# Side-chain swaps in a minibinder against archosaur survivin

The starting design is a 74-residue, three-helix minibinder set against baculoviral IAP repeat containing 5 (survivin) from Archosauria. Every structure and binding effect described here is computed, not measured.

Target sequence: MLLKELGSASKLLSDFKDMYEYENRLKTFTNWPFRENCKCTPENMAKAGFVHCPDENEPDVVKCFFCLIELEGWEPNDDPWNEHIKRYNCGFLALTKPFDDLTMEEYYMLEMTRLRTFLVSVNQIILI

Starting design: MSERLRRAIRQLAELYLEADRELPGFDISEWKDYRVNRAEEFKEQGKKPPFRGYTLDEVVSIIREVFNEVIAQR

Predicted complex (target, then binder):
């Protein structure tokens, strides 16, 4: 059981490694329920760092690829950026320049932060 | 300049070593190869993040050197 759970967690860490790219996050919202006459569009979700993580009973679950916050229960007038940052000061959203303008050392520092957040999350699950 | 990059890569590599010891599906050598391949992709495709102030050879050399030193502690 522990080996299976840790193996799945390692896969999640690897799967999210390519989600720094806006287009890769946007592609996950193919079956997203809110497309028109709303603030929580796929584009705005992706801009806010979210990846679509639906299941059969919960079609609007999203997770930030960087800080791992999980949100659901979206309504059309919810602004994804505001909903994200009011709950947690995410390091990806705190960037003061576009990801494409980062230096290599800034990029590797972000990756270190992402991995550290992931390891803390896994450790908390084990303790509970 | 290169000392800042080397320090960042070393901190990341040391955290990867911790993950390699604790997570059964995690392999620091695979992540080293990923970092080298990703840097090469950025040069070949002109993609970000930019190699501002560094050549590809400098970045790849630092990744390999630092990760190999850290892996040797495994």
């Amino acid at each position: 059981m522990l080996l299976k759970e840790l193996g799945s967690a390692s896969k999640l860490l690897s799967d999210f490694k390519d989600m720094y790219e806006y287009e890769n996050r946007l592609k996950t919202f193919t079956n997203w329920p809110f497309r028109e006459n709303c603030k929580c569009t796929p584009e705005n979700m992706a801009k806010a760092g979210f990846v679509h993580c639906p299941d059969e009973n919960e079609p609007d679950v999203v997770k930030c690829f960087f800080c791992l916050i999980e949100l659901e229960g979206w309504e059309p007038n919810d602004d994804p950026w505001n909903e994200h940052i009011k709950r947690y000061n995410c390091g990806f959203l705190a960037l003061t320049k576009p990801f494409d303008d980062l230096t290599m050392e800034e990029y590797y520092m972000l990756e270190m932060t992402r991995l550290r957040t992931f390891l803390v999350s896994v450790n908390q699950i084990i303790l509970i | 300049m290169s000392e800042r990059l080397r320090r960042a890569i070393r901190q990341l590599a040391e955290l990867y070593l911790e993950a390699d010891r604790e997570l059964p599906g995690f392999d620091i050598s695979e992540w080293k190869d990923y970092r080298v391949n990703r840097a090469e992709e950025f040069k070949e495709q002109g993609k970000k993040p930019p190699f501002r102030g560094y050549t590809l050879d400098e970045v790849v050399s630092i990744i390999r050197e630092v990760f190999n030193e850290v892996i040797a502690q495994r």

Binder helix 1 lies along a target helix, where its Leu5, Ile9, Leu12, Leu15 and Tyr16 cover a hydrophobic stripe that includes target Tyr108, Met112, Leu115 and Leu119. In binder helix 2, Trp31 and Tyr34 meet target Lys17, while Arg35 and Arg38 form salt bridges with target Glu111 and Glu21, respectively. The following binder loop runs beside target Asp100 to Glu105.

## Step 1: R35Y

R35Y is predicted to be strongly beneficial and becomes the running best. In binder helix 2, Arg35 pairs with target Glu111 and hydrogen-bonds to target Tyr107. Tyr35 instead hydrogen-bonds to Glu111 and rests against target Tyr108. A ring probably suits this partly aromatic site better than a flexible, charged chain.

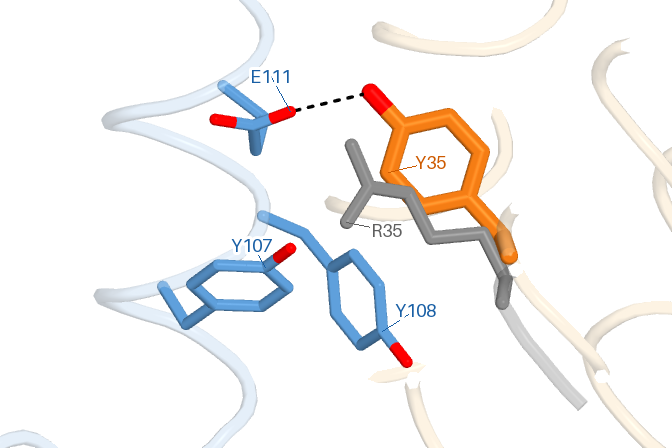
R35Y beside target Tyr107, Tyr108 and Glu111, with the old side chain gray, the new one orange and target residues blue. In every panel, a dashed line is a polar contact in that particular model; a bond that most other predictions lack is treated as absent in the text.

## Step 2: E14I, A19M and R38L

Together, E14I, A19M and R38L underperform badly in silico and are dropped. In the running best, Glu14 of helix 1 has no stable partner, Ala19 touches target Leu119, and Arg38 of helix 2 engages target Lys17 and Asp18. The variant cannot be placed reliably on the target, so its contacts offer no explanation.

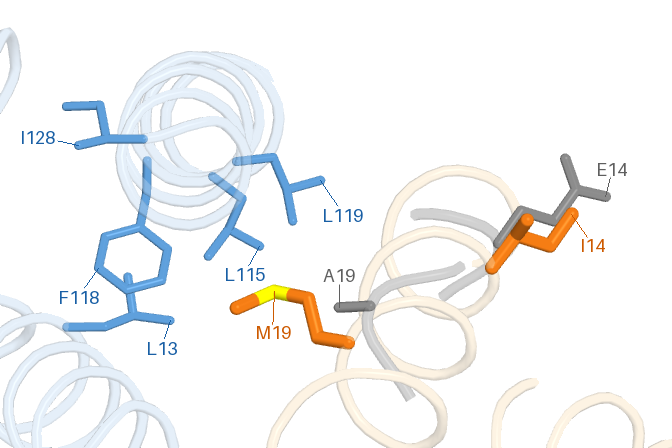
A19M and E14I, with target Leu13, Leu115, Phe118 and Leu119.

## Step 3: K48A

K48A comes out ahead in the prediction and is carried forward. Lysine and alanine alike only graze target Asp100 from this binder loop position, while elsewhere binder Leu23 gains contact with target Val122. The local contacts do not explain the improvement.

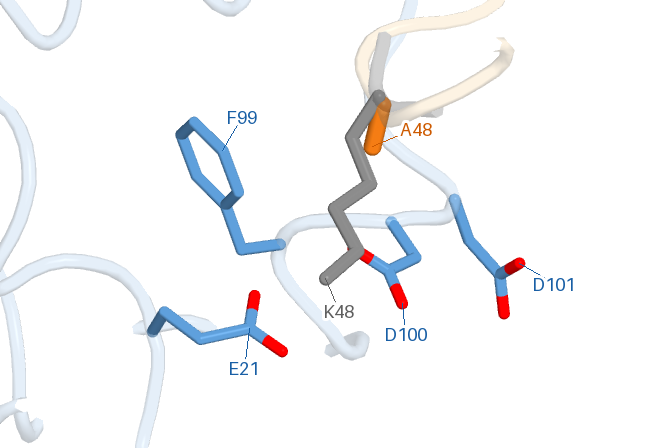
K48A, with target Glu21, Phe99, Asp100 and Asp101.

## Step 4: Q11I

Q11I is computed to be highly unfavorable, so the running best stands. Gln11 in helix 1 touches target Met109, whereas Ile11 meets target Met112. The binder shifts, and its Leu5 loses target Met104 and Tyr108. The branched side chain may change how the helix sits, at the expense of existing packing.

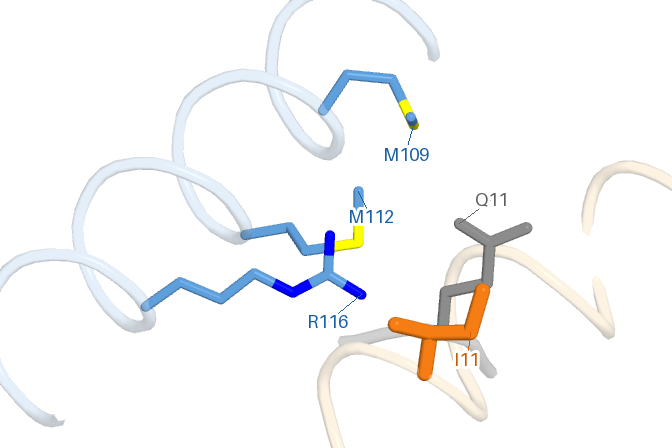
Q11I, with target Met109, Met112 and Arg116.

## Step 5: A8Y

A8Y is predicted to destabilize the complex severely and is discarded. Ala8 in helix 1 fits against target Glu105 and Met109. Tyr8 adds a hydrogen bond to Glu105 but gives up Met109, and the binder moves, again parting its Leu5 from target Met104 and Tyr108. The long ring seems too large for this site.

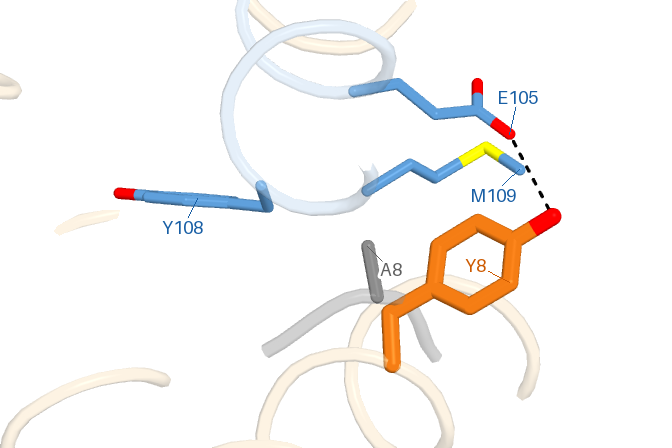
A8Y, with target Glu105, Tyr108 and Met109.

## Step 6: P50A

P50A is predicted to be neutral and is not kept. Pro50 in the binder loop only skims the target. Ala50, which has the amide hydrogen that proline lacks, makes backbone hydrogen bonds with the main chain of target Leu102 and Met104. Binder Leu23 loses target Val122, which may offset any benefit.

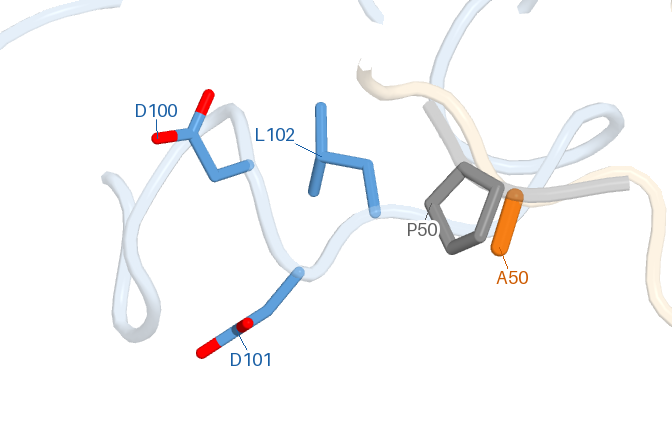
P50A, with target Asp100, Asp101 and Leu102.

## Step 7: A48P

With A48P the design falls far behind in the prediction, and Ala48 stays. The loop residue's faint contact with target Asp100 disappears, as does the distant hydrogen bond from the backbone of binder Gly25 to target Ser10. Proline's restricted backbone may bend the loop in a way that disturbs the wider interface.

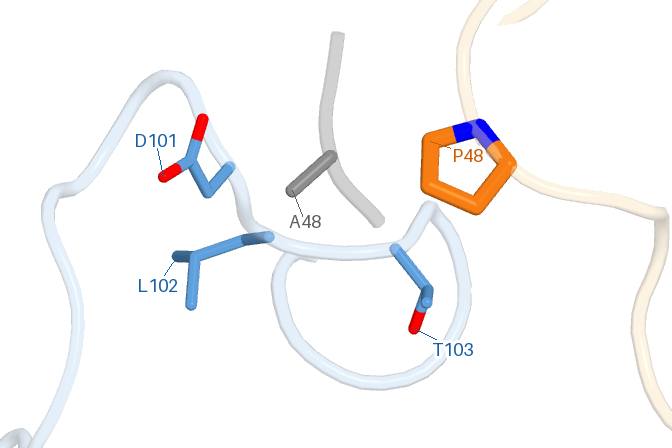
A48P, with the old binder laid onto the new pose beside target Asp101, Leu102 and Thr103.

## Step 8: L15Y, L23F and F26N

The combination of L15Y, L23F and F26N is predicted to be strongly deleterious and is set aside. Tyr15 in helix 1 keeps leucine's partners, and loop residue Phe23 adds target Leu6, Ser10 and Leu119. Asn26 hydrogen-bonds to Ser10 but abandons Phe26's contacts with target Leu13, Leu115 and Phe118. Losing that hydrophobic cover is a plausible cost, though no swap is tested alone.

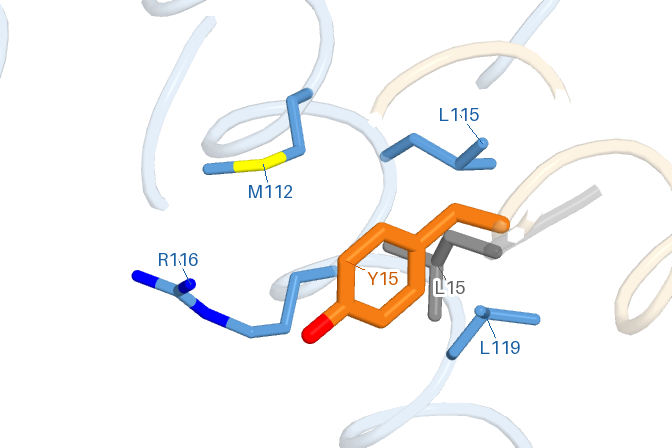
L15Y, with target Met112, Leu115, Arg116 and Leu119.

## Step 9: A19S

A19S underperforms by a wide margin in silico, leaving the running best unchanged. Ala19 in helix 1 lies against target Leu119, and the serine variant yields no trustworthy placement. A hydroxyl may be poorly tolerated beside that nonpolar surface, but there are no new contacts to confirm this.

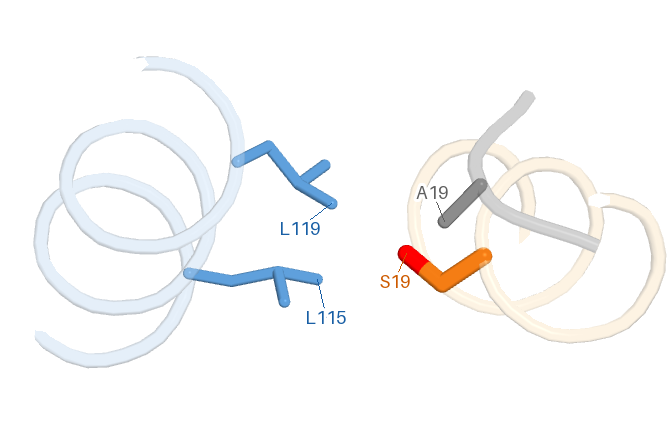
A19S, with target Leu115 and Leu119.

## Step 10: Y34F, P49I and R52S

Y34F, P49I and R52S are jointly computed to be very unfavorable, and none is retained. Phe34 in helix 2 keeps target Lys17 but loses Ser14. In the loop, Ile49 keeps target Phe99 while trading Leu102 and Tyr107 for Met104, and the glancing contact of binder position 52 moves from target Asp101 to Thr103. Removing the hydroxyl or loosening the loop could each matter, but the effects cannot be separated.

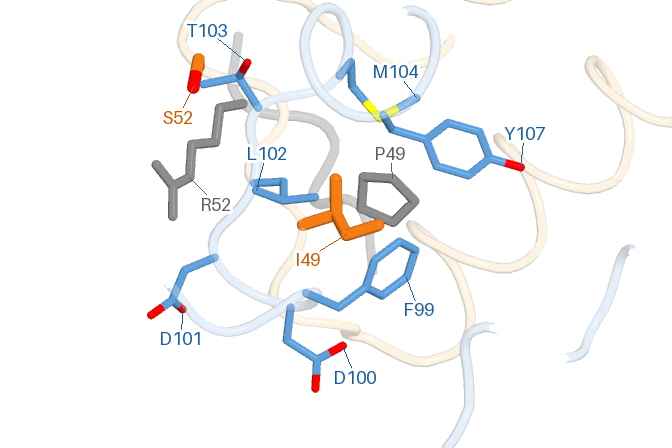
P49I and R52S, with target Phe99 through Met104 and Tyr107.

## Step 11: Y35H

Y35H comes out about level in the prediction, so Tyr35 remains. His35 still lies against target Tyr108 and Glu111, but without the hydrogen bond to Glu111. This suggests that ring packing matters more than that bond at this helix 2 position.

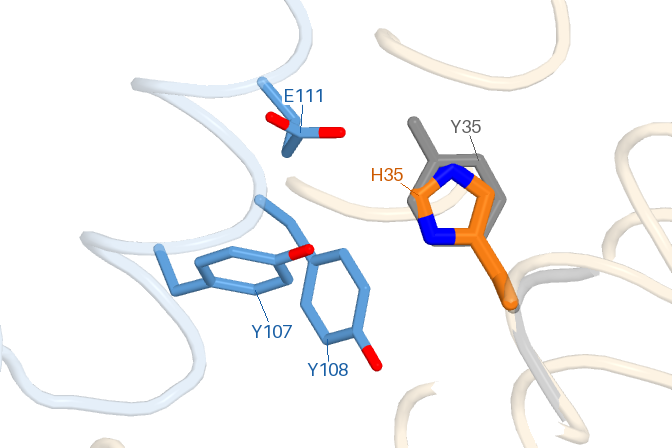
Y35H, with target Tyr107, Tyr108 and Glu111.

## Step 12: A39L

The computed effect of A39L is neutral, and the swap is not adopted. Ala39 in helix 2 brushes target Tyr108, and Leu39 adds only an equally light touch on target Met104. There appears to be room for a larger side chain but little for it to grip.

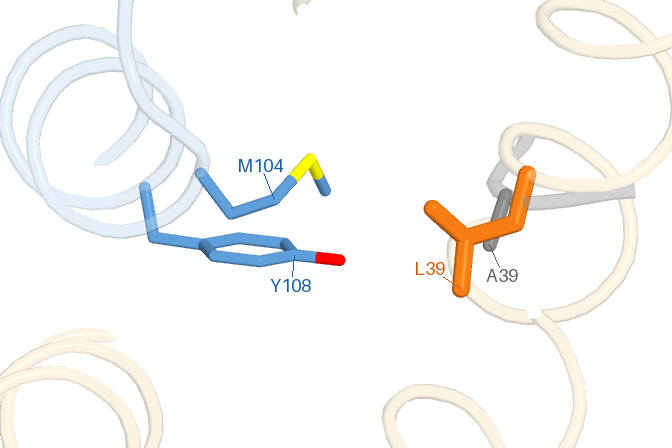
A39L, with target Met104 and Tyr108.

## Step 13: R38W

R38W is predicted to destabilize the complex greatly and is rejected. Arg38 in helix 2 forms a salt bridge with target Asp18 and hydrogen-bonds to the backbone of target Lys17, despite that lysine's nearby positive charge. Trp38 leans on target Lys17, Phe99 and Tyr107, while binder Phe42 loses Tyr107. The indole probably sacrifices useful polar bonds only to compete with a neighbor.

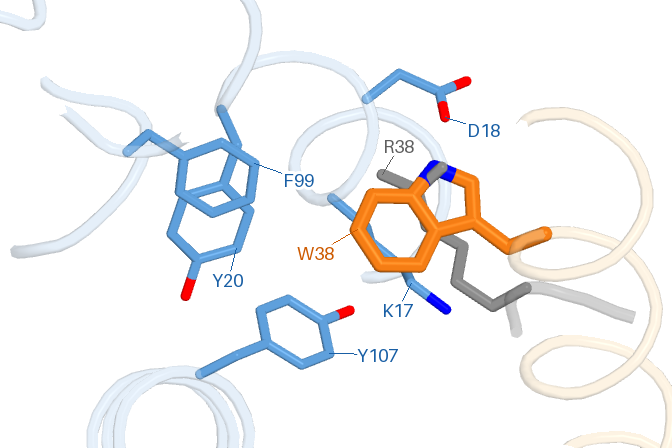
R38W, with target Lys17, Asp18, Phe99 and Tyr107.

## Step 14: A8I, E22L and P50M

A8I, E22L and P50M together outperform the running best in silico, and all are carried forward. In helix 1, Ile8 keeps target Glu105 and Met109 and adds Tyr108, apparently fitting where tyrosine does not. Leu22 reaches target Val122 and Ile126, whereas Glu22 has no lasting contact.

In the loop, Met50 replaces proline's light contacts with backbone hydrogen bonds to target Leu102 and Met104. The same bonds bring no net gain in step 6, which hints that the new hydrophobic packing contributes, but no single swap can be credited.

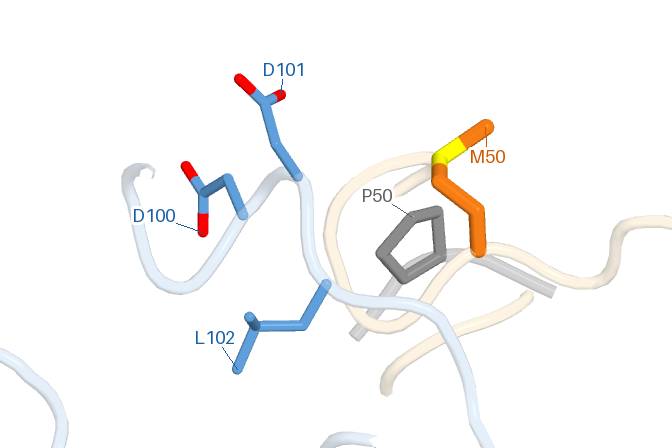
P50M, with target Asp100, Asp101 and Leu102.

## Step 15: Y34A, Y35M and P49K

The variant with Y34A, Y35M and P49K comes out behind in the prediction and is dropped. In helix 2, Ala34 loses tyrosine's hydrogen bonds to target Asp18 and the Lys17 backbone, and Met35 retains only target Tyr108. Loop residue 49 moves from skimming target Leu102 and Thr103 to touching Asp101, and binder Met50 loses its bond to target Met104. Stripping the rings from helix 2 is a likely cost, although the loop swap may share the blame.

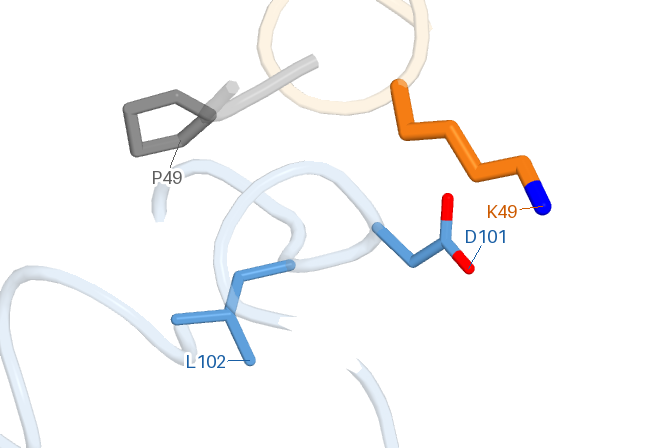
P49K, with the old binder laid onto the new pose beside target Asp101 and Leu102.

## Step 16: L12F, F42V and Y54F

As a set, L12F, F42V and Y54F are predicted to be highly deleterious, so the running best holds. Phe12 in helix 1 keeps target Met112 and exchanges Glu111 for Tyr108. Val42 in helix 2 no longer reaches target Phe99, Met104 and Tyr107, and loop residue Phe54 lacks the hydroxyl that bonds to target Glu105. Either loss, or the added bulk at binder position 12, could be responsible.

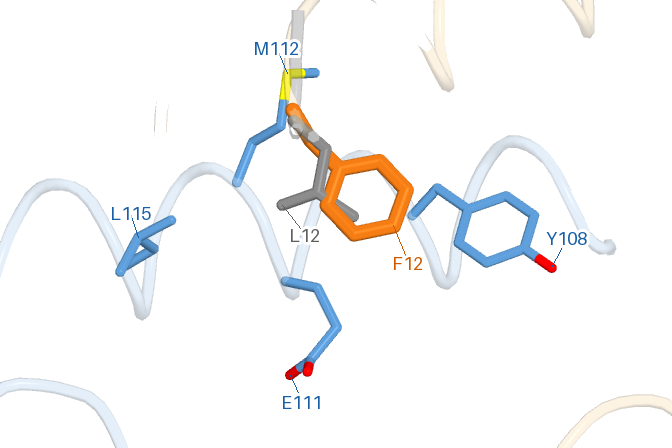
L12F, with target Tyr108, Glu111, Met112 and Leu115.

## Step 17: Y35R

Y35R is computed to be unfavorable, and tyrosine is kept. Arg35 restores the salt bridge from helix 2 to target Glu111 and the hydrogen bond to target Tyr107, but it loses target Tyr108 and sits near the like charge of target Arg114. Binder Met50 also loses its bond to target Met104. As in step 1, ring packing seems worth more here than an ion pair.

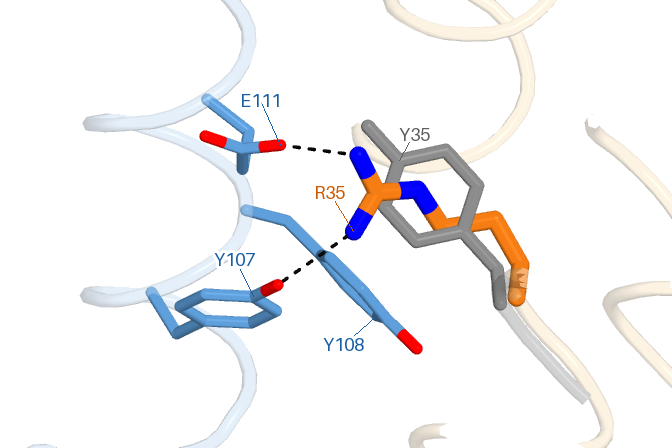
Y35R, with target Tyr107, Tyr108 and Glu111.

## The resulting design

The best design overall comes from step 14 and carries A8I, E22L, R35Y, K48A and P50M. It far outperforms the start in silico, and its interface is modelled with confidence.

Final design: MSERLRRIIRQLAELYLEADRLLPGFDISEWKDYYVNRAEEFKEQGKAPMFRGYTLDEVVSIIREVFNEVIAQR

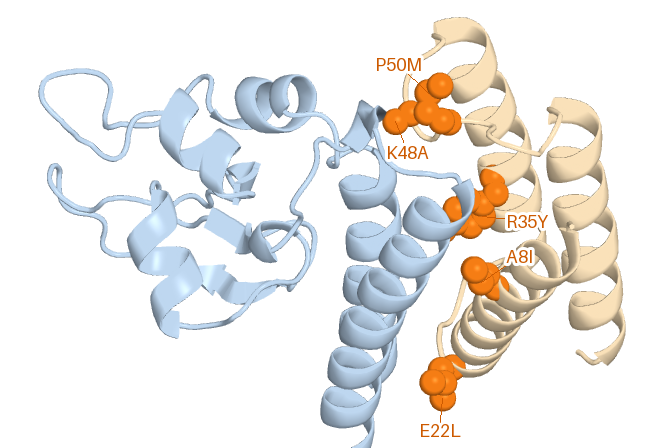
The whole final complex, with the target pale blue, the binder pale orange and the side chains that differ from the start as orange spheres.

## What the target wants from a binder

The predictions favor an aliphatic face on binder helix 1, with Leu5, Ile8, Ile9, Leu12, Leu15 and Leu22 following the target helix from Glu105 to Ile126. Binder Leu23 and Phe26 extend this cover to target Leu6 and Leu13.

On helix 2, the clearest predicted preference is a ring at binder position 35 against target Tyr108 and Glu111: tyrosine beats arginine, and histidine does about as well as tyrosine. The favored design also sets Trp31 and Tyr34 against target Lys17, and Phe42 against target Phe99, Met104 and Tyr107. In the following loop it has a small alanine at 48, backbone pairing at 50, and the Tyr54 hydroxyl directed at target Glu105. Support for binder Phe26, Tyr34, Phe42 and Tyr54 comes only from combined swaps.

In the binder, the predictions argue against tyrosine at 8, isoleucine at 11, serine at 19, tryptophan in place of Arg38, and proline at 48. They favor side chains that extend the existing packing without unseating helix 1, and they do not reliably reward an extra hydrogen bond or salt bridge.